Biochemist: The target is subunit IIA of a PTS lactose/cellobiose transporter from an unclassified Faecalibacterium: MTEEMESILCELISAAGAARSSYIGAIQAAKTGQGDPAALMAEGDKYFEQAHDFHHDLLTKEGEGESQPVTLFAVHVEDQMMCAETFRILAQEFIDLYQSRDKK

The starting design is a 76-residue minibinder: SNEEKISRIIDIFFSLMYRKVRIKIFLFNKQNGSKNFFDDDDDDDEGKKLKKIFLSIILKDIGEELKIFLKFLDDN

Structure prediction before any mutation:
Amino acid sequence: MTEEMESILCELISAAGAARSSYIGAIQAAKTGQGDPAALMAEGDKYFEQAHDFHHDLLTKEGEGESQPVTLFAVHVEDQMMCAETFRILAQEFIDLYQSRDKK
Amino acid sequence: SNEEKISRIIDIFFSLMYRKVRIKIFLFNKQNGSKNFFDDDDDDDEGKKLKKIFLSIILKDIGEELKIFLKFLDDN
């Protein structure tokens, strides 16, 4: 794995982690009524788009013939993307649930 | 109803977890030339260690997500 690829993977992990933290924060804000769930979802989406941009860079380099074998680090990177996606989907559903309960 | 929303949230969570585990095992099998992750009859000591480390990583990640999910679900 090249130094350039390692840098892109590290940036991807950082952005995906930030997205996940923002989405979890959105659920907490909706649960407590303190803060702004929509703003935290938007912040999460900003970081998630950054993670996808880095992921696209990896795919572009693979198409240029810079393919690399699957490693535990690369699998962990994909897992971080999936973790961020998981909490994005769940946060939307939990926010809807909490707001529905408040109407009663 | 809230019960229907909770049931959907549970279904979504487990569907996403199942997908993640399947993808991780598929990627591991493709990299290591294995067609059956759980069949280690022909694996040497290094192969068995690698599978054990990989499984430990999967289980840790699942456990962390499940803990967070249950915290929010239980409070409802």
């Amino acid at each position: 794995m090249t130094e350039e690829m390692e840098s892109i993977l590290c940036e991807l992990i950082s952005a995906a982690g930030a997205a996940r933290s923002s989405y979890i924060g959105a659920i907490q804000a909706a649960k407590t009524g303190q803060g702004d769930p929509a703003a935290l979802m938007a912040e999460g989406d900003k970081y998630f788009e950054q993670a996808h941009d880095f992921h696209h860079d990896l795919l572009t380099k693979e198409g240029e013939g810079e393919s690399q074998p699957v490693t535990l680090f690369a699998v962990h990177v994909e897992d971080q993307m999936m973790c961020a996606e998981t909490f994005r989907i769940l946060a939307q559903e939990f926010i809807d649930l909490y707001q529905s309960r408040d109407k009663k | 109803s809230n019960e229907e929303k909770i049931s959907r949230i549970i279904d979504i969570f487990f569907s996403l977890m199942y997908r993640k585990v399947r993808i991780k095992i598929f990627l591991f099998n493709k990299q290591n030339g294995s067609k059956n992750f759980f069949d280690d009859d022909d694996d040497d000591d290094e192969g068995k260690k690698l599978k054990k480390i990989f499984l430990s990583i999967i289980l840790k990640d699942i456990g962390e997500e499940l803990k967070i999910f249950l915290k929010f679900l239980d409070d409802n």

Where do they meet?

Structural biologist: On a helical face of the target, where Ile24, Phe87, Leu90, Phe94 and Leu97 form a hydrophobic patch, flanked by acidic Asp79, Glu85 and Glu93 and basic Lys31. The binder lays two helices across it. All structures and outcomes here come from computation, not from an assay.

Biochemist: Each edit is to the binder, and the baseline is the best design so far. In helix 2, Ile68 rests on the target's Ile24 and Phe87, and Phe69 on its Leu90 and Phe94. How does Ile68Tyr/Phe69His rank?

Structural biologist: Far below the baseline, with no reliable pose predicted. Both edits bring polar groups onto the hydrophobic patch, which probably accommodates them poorly.

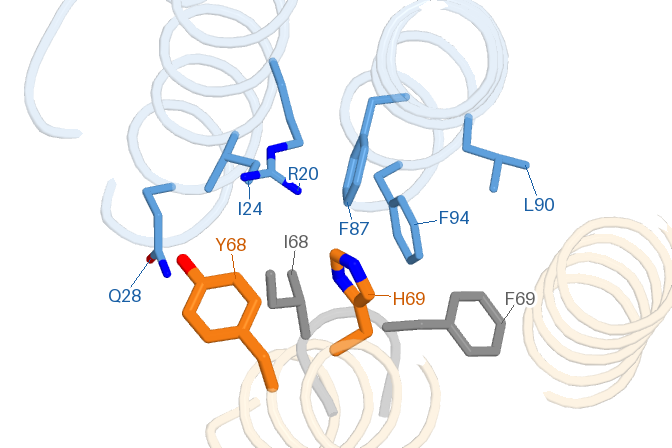
Ile68Tyr/Phe69His near the target's Ile24, Phe87, Leu90 and Phe94, with old side chains gray, new ones orange and target residues blue. These views use one predicted model apiece and draw its polar contacts as dashes; the text counts only contacts that most of the models share.

Biochemist: In helix 1, Leu16 touches the target's Thr86 and Ile89, Arg19 pairs with its Glu85, and Gln31 grazes its Val70. True or false: Leu16Val/Arg19Leu/Gln31Pro strengthens binding.

Structural biologist: False; predicted binding is far weaker, and the placement uncertain. Valine has less reach, leucine cannot form a salt bridge, and proline may disrupt the helix.

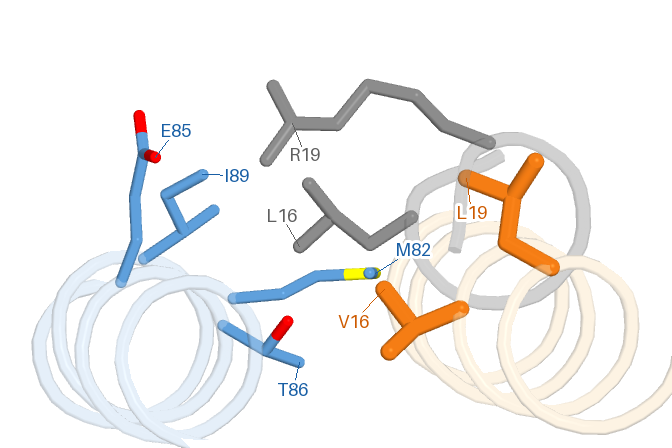
Leu16Val and Arg19Leu beside the target's Glu85, Thr86 and Ile89.

Biochemist: Is Ile9Phe/Arg19Met/Lys24Arg/Phe69Glu likely to strengthen binding? Ile9 lies against the target's Glu93, Phe94 and Leu97, and Lys24 pairs with its Asp79; the other two are as before.

Structural biologist: No, it probably weakens it greatly, and no convincing complex emerges. I suspect the charge placed against the target's Leu90 and Phe94, though the other edits may contribute.

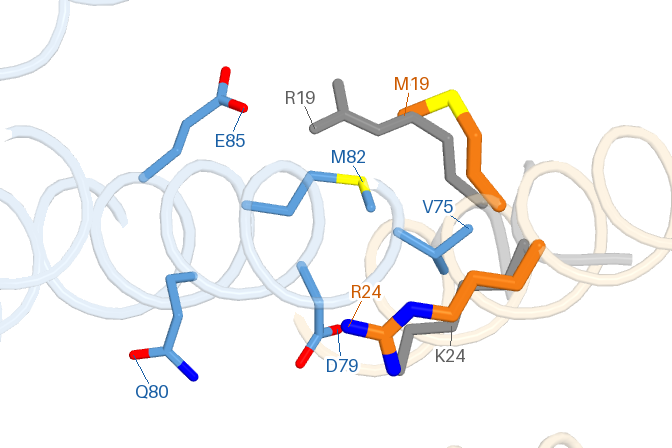
Lys24Arg and Arg19Met, overlaid on the earlier pose, near the target's Asp79, Met82 and Glu85.

Biochemist: I'm tempted to drop Lys5Leu/Leu50Tyr/Phe69Tyr. Lys5 pairs with the target's Asp96 and touches its Leu97, Leu50 has no stable contact, and Phe69 is on the patch. Would I miss a better binder?

Structural biologist: No; predicted binding falls steeply, again without a dependable pose. Even a hydroxyl may be unwelcome at position 69, but this mutant doesn't isolate it.

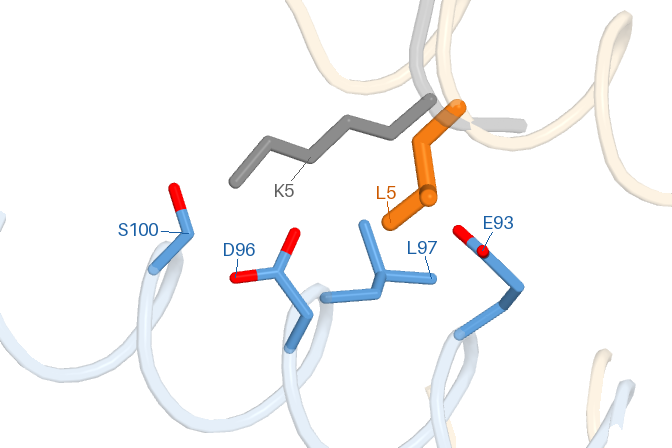
Lys5Leu, overlaid on the earlier pose, near the target's Asp96, Leu97 and Ser100.

Biochemist: Does Lys24Leu/Asn76Leu help or harm? Lys24 has that bridge to the target's Asp79, and Asn76, at the binder's tail, only brushes the target's Leu97 and Tyr98.

Structural biologist: It helps in the prediction and becomes the baseline. Leu24 packs against the target's Asp79 and Met82, and Leu76 against its Leu97, Tyr98 and Arg101. Extra buried nonpolar surface seems to outweigh the salt bridges lost at binder positions 24 and 5.

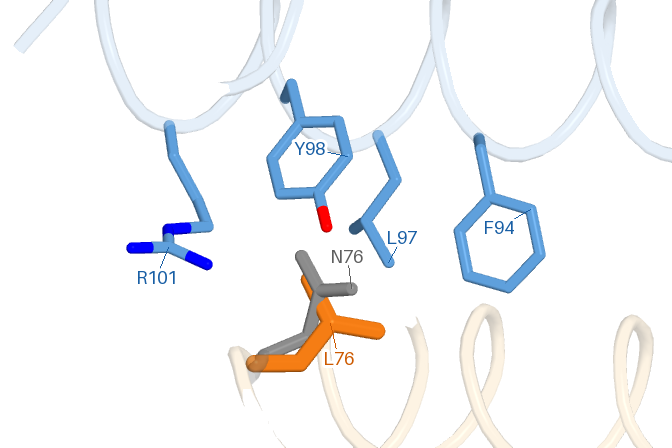
Asn76Leu among the target's Phe94, Leu97, Tyr98 and Arg101.

Biochemist: Does Ile9Leu/Phe37Ile/Glu65Asp/Leu73Ile improve affinity? Ile9 keeps its contacts, and Phe37 is in a loop with none that persist. Glu65 touches the target's Cys83 and Phe87, close to its Asp79, while Leu73 skims its Phe94.

Structural biologist: Yes, predicted affinity improves, and all four are carried forward. Asp65 forms a salt bridge with the target's Arg20 and no longer crowds its Asp79, while Ile73 settles against its Phe94. Leu9 keeps the same partners, and Ile37 still has none. Better charge pairing and closer packing could both matter.

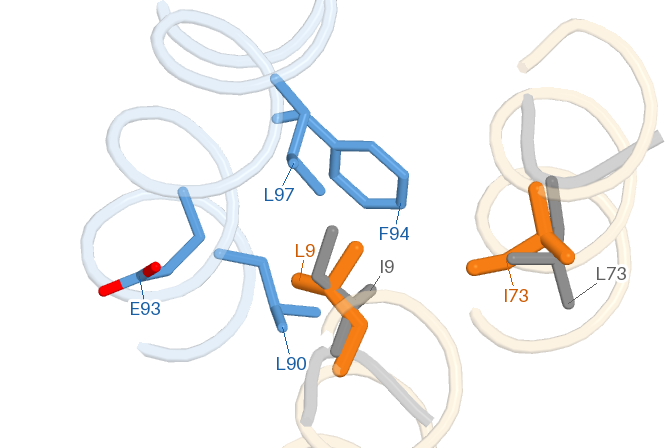
Ile9Leu and Leu73Ile beside the target's Leu90, Glu93, Phe94 and Leu97.

Biochemist: Lys5, Met17 and Ile23 touch the target's Leu97, Thr86 and Met82, respectively. Where does Lys5Asp/Met17Gln/Ile23Thr rank?

Structural biologist: Above the baseline in predicted binding, so it takes over. Asp5 and Thr23 keep their partners, and Gln17 hardly reaches the target's Thr86. These contacts don't explain the gain.

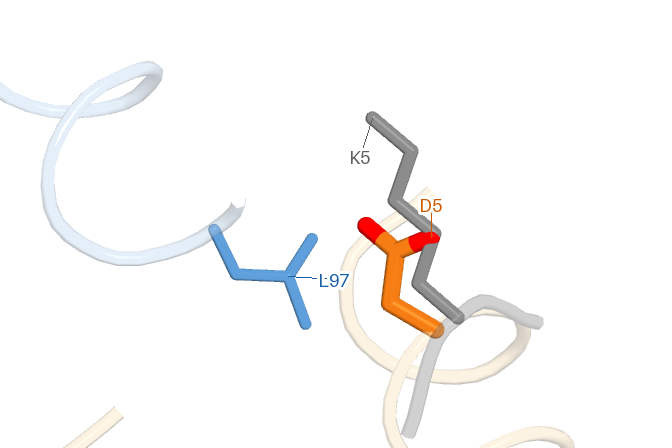
Lys5Asp next to the target's Leu97.

Biochemist: Leu16 still meets the target's Thr86 and Ile89, and Gln31 is free. Phe72 spans the target's Ile24, Ile27, Gln28, Lys31 and Phe94, and Asp75 pairs with that lysine. True or false: Leu16Met/Gln31Asn/Phe72Met/Asp75Leu strengthens binding.

Structural biologist: False; modelled binding is much weaker. Met16 adds the target's Glu85 and Asn31 stays free, but Met72 packs only against its Ile27 and Phe94. Leu75 loses the salt bridge and a backbone hydrogen bond to the target's Arg101. That end of helix 2 probably loosens.

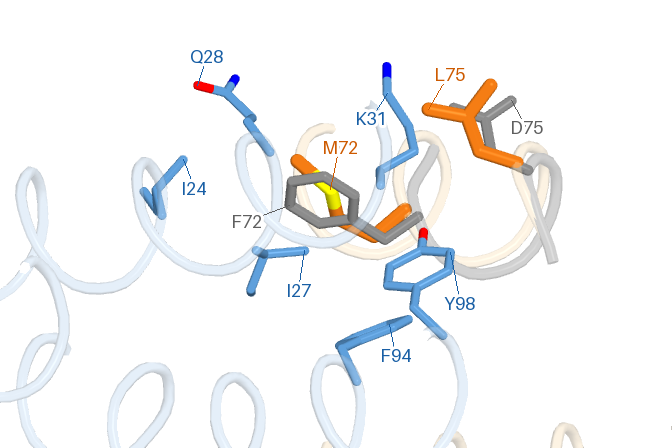
Phe72Met and Asp75Leu near the target's Ile27, Lys31 and Phe94.

Biochemist: From the same free Gln31 and well-packed Phe72, is Gln31Ile/Phe72Met likely to strengthen binding?

Structural biologist: No, it's probably neutral, and the baseline stays. Met72 fits against the target's Ile24, Ile27, Phe87 and Phe94, and Ile31 reaches its Thr71, while binder residues 73, 75 and 76 each lose a contact. Methionine therefore looks tolerable at 72, unless Ile31 masks a cost.

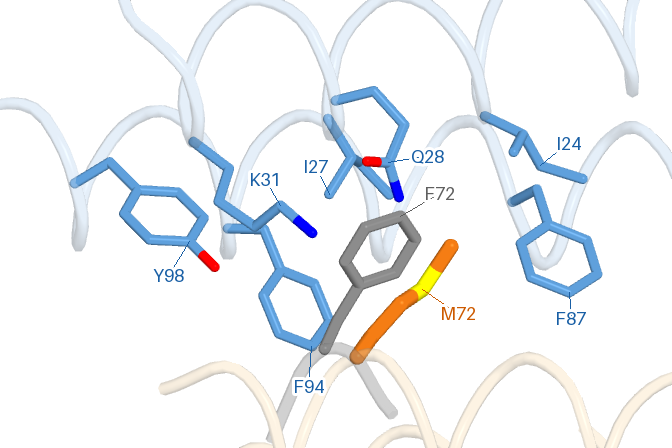
Phe72Met among the target's Ile24, Ile27, Phe87 and Phe94.

Biochemist: Would I miss anything by skipping Phe13Val/Lys20Glu/Ile68Pro/Leu76Phe? Phe13 covers the target's Thr86 and Leu90, Lys20 pairs with its Asp79, Ile68 is on the patch, and Leu76 meets its Phe94, Leu97 and Tyr98.

Structural biologist: No; predicted binding drops sharply, with no trustworthy pose. Glu20 would face another acid, Pro68 could break the helix, and Val13 would cover less surface.

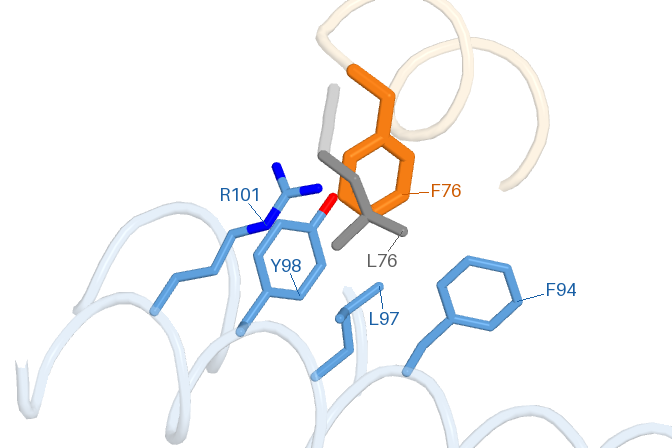
Leu76Phe near the target's Phe94, Leu97, Tyr98 and Arg101.

Biochemist: Does Asp5Ser/Phe13Arg/Asp75Gly/Leu76Phe help or harm? Asp5 touches the target's Leu97, Asp75 pairs with its Lys31, and the other two are as just described.

Structural biologist: It harms predicted binding severely, leaving the pose unresolved. Arginine would bring charge against the target's Leu90, and glycine cannot keep the salt bridge. Either might account for it.

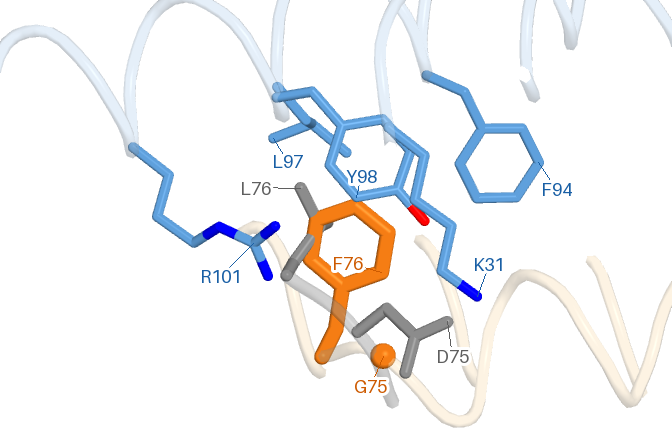
Leu76Phe and Asp75Gly near the target's Lys31, Leu97, Tyr98 and Arg101.

Biochemist: Thr23 touches the target's Met82, while Phe69 and Phe72 both lean on its Phe94. Does Thr23Tyr/Phe69Trp/Phe72Asp improve affinity?

Structural biologist: No, expected affinity plunges, and the binder finds no credible placement. Burying aspartate among nonpolar residues is probably costly, and tryptophan may be too large.

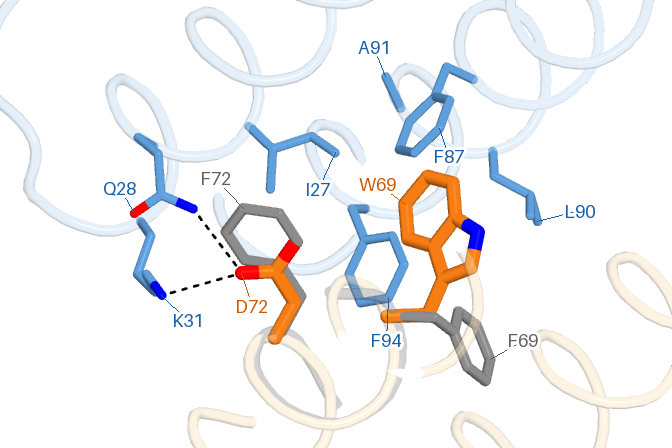
Phe72Asp and Phe69Trp near the target's Ile27, Phe87, Leu90 and Phe94.

Biochemist: How does Ser7Lys/Thr23Ile/Asp61Ser rank? Ser7 has no lasting contact, Thr23 is on the target's Met82, and Asp61 hydrogen-bonds to its Gln80 while lying against its Asp79.

Structural biologist: Above the baseline in the prediction, so all three are kept. Ser61 hydrogen-bonds to the target's Asp79, plausibly turning repulsion into attraction. The restored Ile23 packs against the target's Met82, Lys7 stays free, and the binder's Phe28 picks up the target's Thr71.

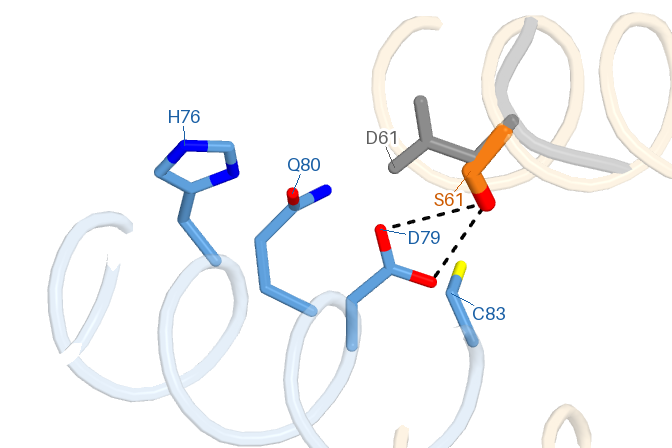
Asp61Ser beside the target's His76, Asp79, Gln80 and Cys83.

Biochemist: Phe54 touches the target's Val75, Phe72 and Leu76 both meet its Phe94 and Tyr98, and Asp75 holds its Lys31. True or false: Phe54Tyr/Phe72Met/Asp75Phe/Leu76Val strengthens binding.

Structural biologist: False; computed binding is far weaker. Tyr54 shifts to the target's Leu72, Met72 loses its Tyr98, and Val76 keeps the same partners. Phe75 gives up the salt bridge. Both Met72 mutants that replace Asp75 fare badly, whereas the one retaining it holds level, suggesting the aspartate matters.

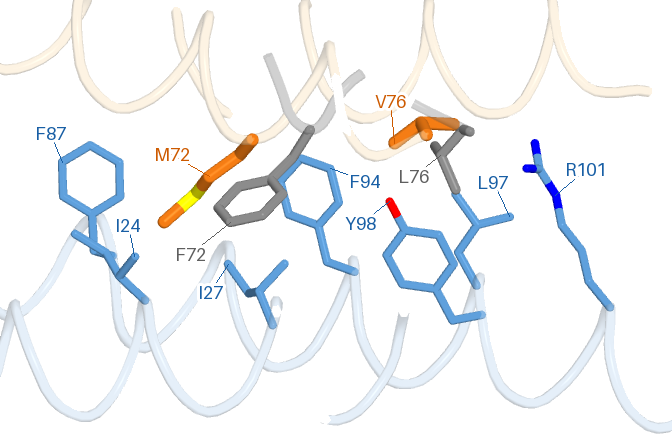
Phe72Met and Leu76Val near the target's Ile24, Ile27, Phe94 and Tyr98.

Biochemist: Is Lys20Ser/Leu27His/Ile68Glu/Ile73Val likely to strengthen binding? Lys20 pairs with the target's Asp79, Leu27 covers its Ala74, Val75 and Glu78, and Ile68 and Ile73 sit on the patch.

Structural biologist: No, it probably weakens it. Ser20 touches the target's Met82 but has no salt bridge, and His27 keeps only its Glu78. Val73 still meets the target's Phe94, while Glu68 puts charge against its Ile24 and Phe87. Several costs may add up.

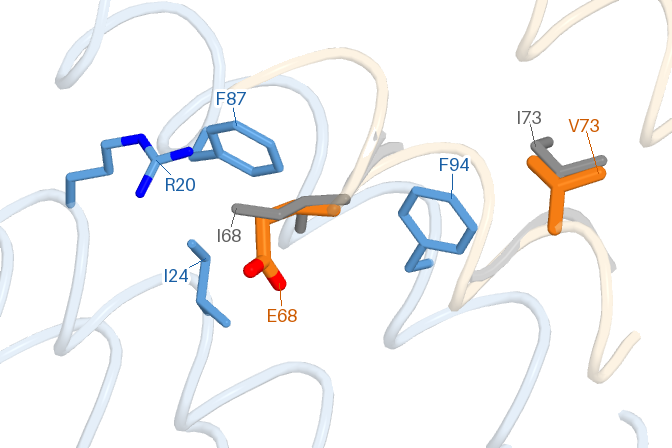
Ile68Glu and Ile73Val near the target's Ile24, Phe87 and Phe94.

Biochemist: Would dropping Arg19Lys/Leu50Phe/Ile68Asp lose a better binder? Arg19 pairs with the target's Glu85, Leu50 now touches its Leu72, and Ile68 covers its Ile24 and Phe87.

Structural biologist: No, predicted binding declines. Lys19 fails to hold the target's Glu85, and Phe50 keeps its partner. Asp68 gains a salt bridge to the target's Arg20 but leaves its Ile24. The new bridge apparently cannot repay the losses.

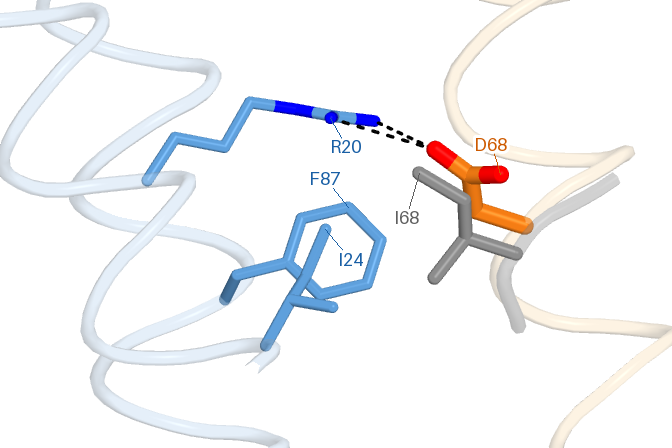
Ile68Asp beside the target's Arg20, Ile24 and Phe87.

Biochemist: Does Leu9Tyr/Arg19Gln/Leu24Phe/Gln31Asn help or harm? Leu9 meets the target's Glu93, Phe94 and Leu97, and Arg19 its Glu85. Leu24 covers its Val75, Glu78, Asp79 and Met82, and Gln31 now touches its Thr71.

Structural biologist: It harms modelled binding greatly. Tyr9 hydrogen-bonds to the target's Glu93 but leaves its Phe94. Gln19 and Asn31 lose their contacts, and Phe24 gains none. Helix 1 probably loses grip at several points.

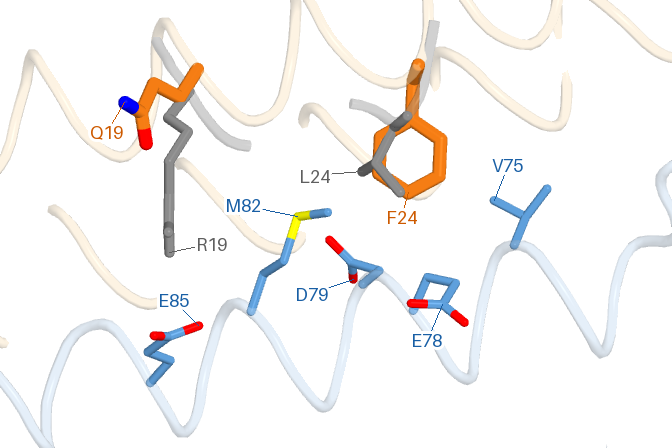
Leu24Phe and Arg19Gln near the target's Val75, Asp79, Met82 and Glu85.

Biochemist: Asp5 and Leu76 touch the target's Leu97, and Phe72 lies among its Ile24, Ile27, Gln28, Phe94 and Tyr98. Does Asp5Glu/Phe72Tyr/Leu76Val improve affinity?

Structural biologist: No, predicted affinity drops. Glu5 and Val76 keep their partners, while Tyr72 hydrogen-bonds to the target's Gln28 but leaves its Ile24. The binder's Lys20 also loses its salt bridge, so the whole helix pair may shift.

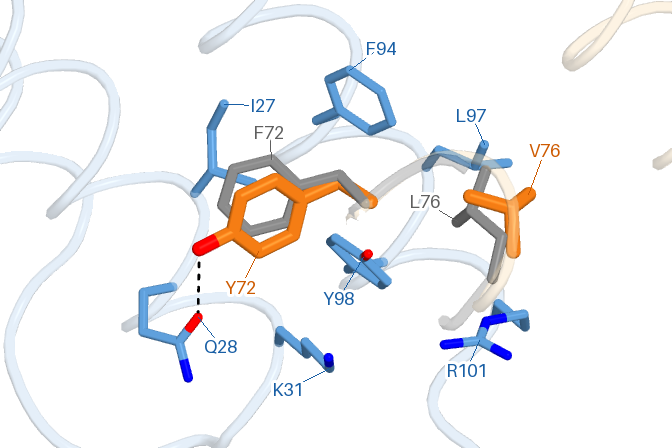
Phe72Tyr and Leu76Val near the target's Gln28, Lys31, Phe94 and Tyr98.

Biochemist: Which design comes out best?

Structural biologist: The baseline reached with Ser7Lys/Thr23Ile/Asp61Ser, predicted to bind far better than the start, with a confidently modelled interface: SNEEDIKRLIDIFFSLQYRKVRILIFLFNKQNGSKNIFDDDDDDDEGKKLKKIFLSIILKSIGEDLKIFLKFIDDL

It differs from the start by Lys5Asp/Ser7Lys/Ile9Leu/Met17Gln/Lys24Leu/Phe37Ile/Asp61Ser/Glu65Asp/Leu73Ile/Asn76Leu.

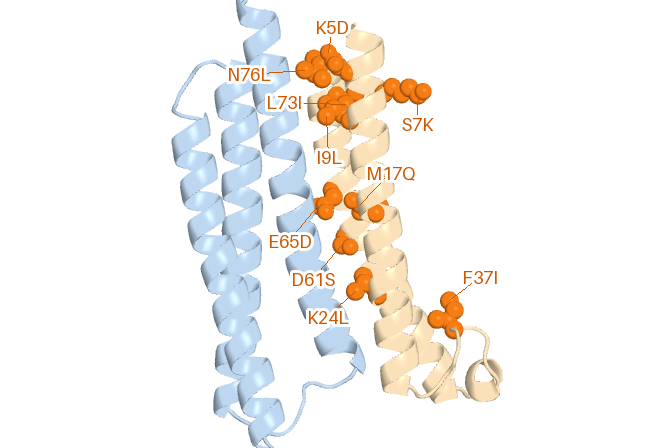
The final complex, with the target pale blue, the binder pale orange and side chains that differ from the start as orange spheres.

Biochemist: So what does this target want?

Structural biologist: The predictions favor nonpolar binder residues over the hydrophobic patch: Leu9, Phe13, Ile68, Phe69, Phe72, Ile73 and Leu76, with methionine apparently tolerated at 72. Leu16, Leu24 and Leu27 extend that packing along the target's helix from Ala74 to Ile89.

Around the edge, they favor matched polar partners: the binder's Arg19 for the target's Glu85, Lys20 and Ser61 for its Asp79, Asp65 for its Arg20, and Asp75 for its Lys31.

They disfavor charged or polar groups on the patch, acids facing the target's Asp79, proline in the helices, and replacing the binder's Phe69, Arg19 or Asp75. Since every mutant combines edits, each single-position preference remains an inference.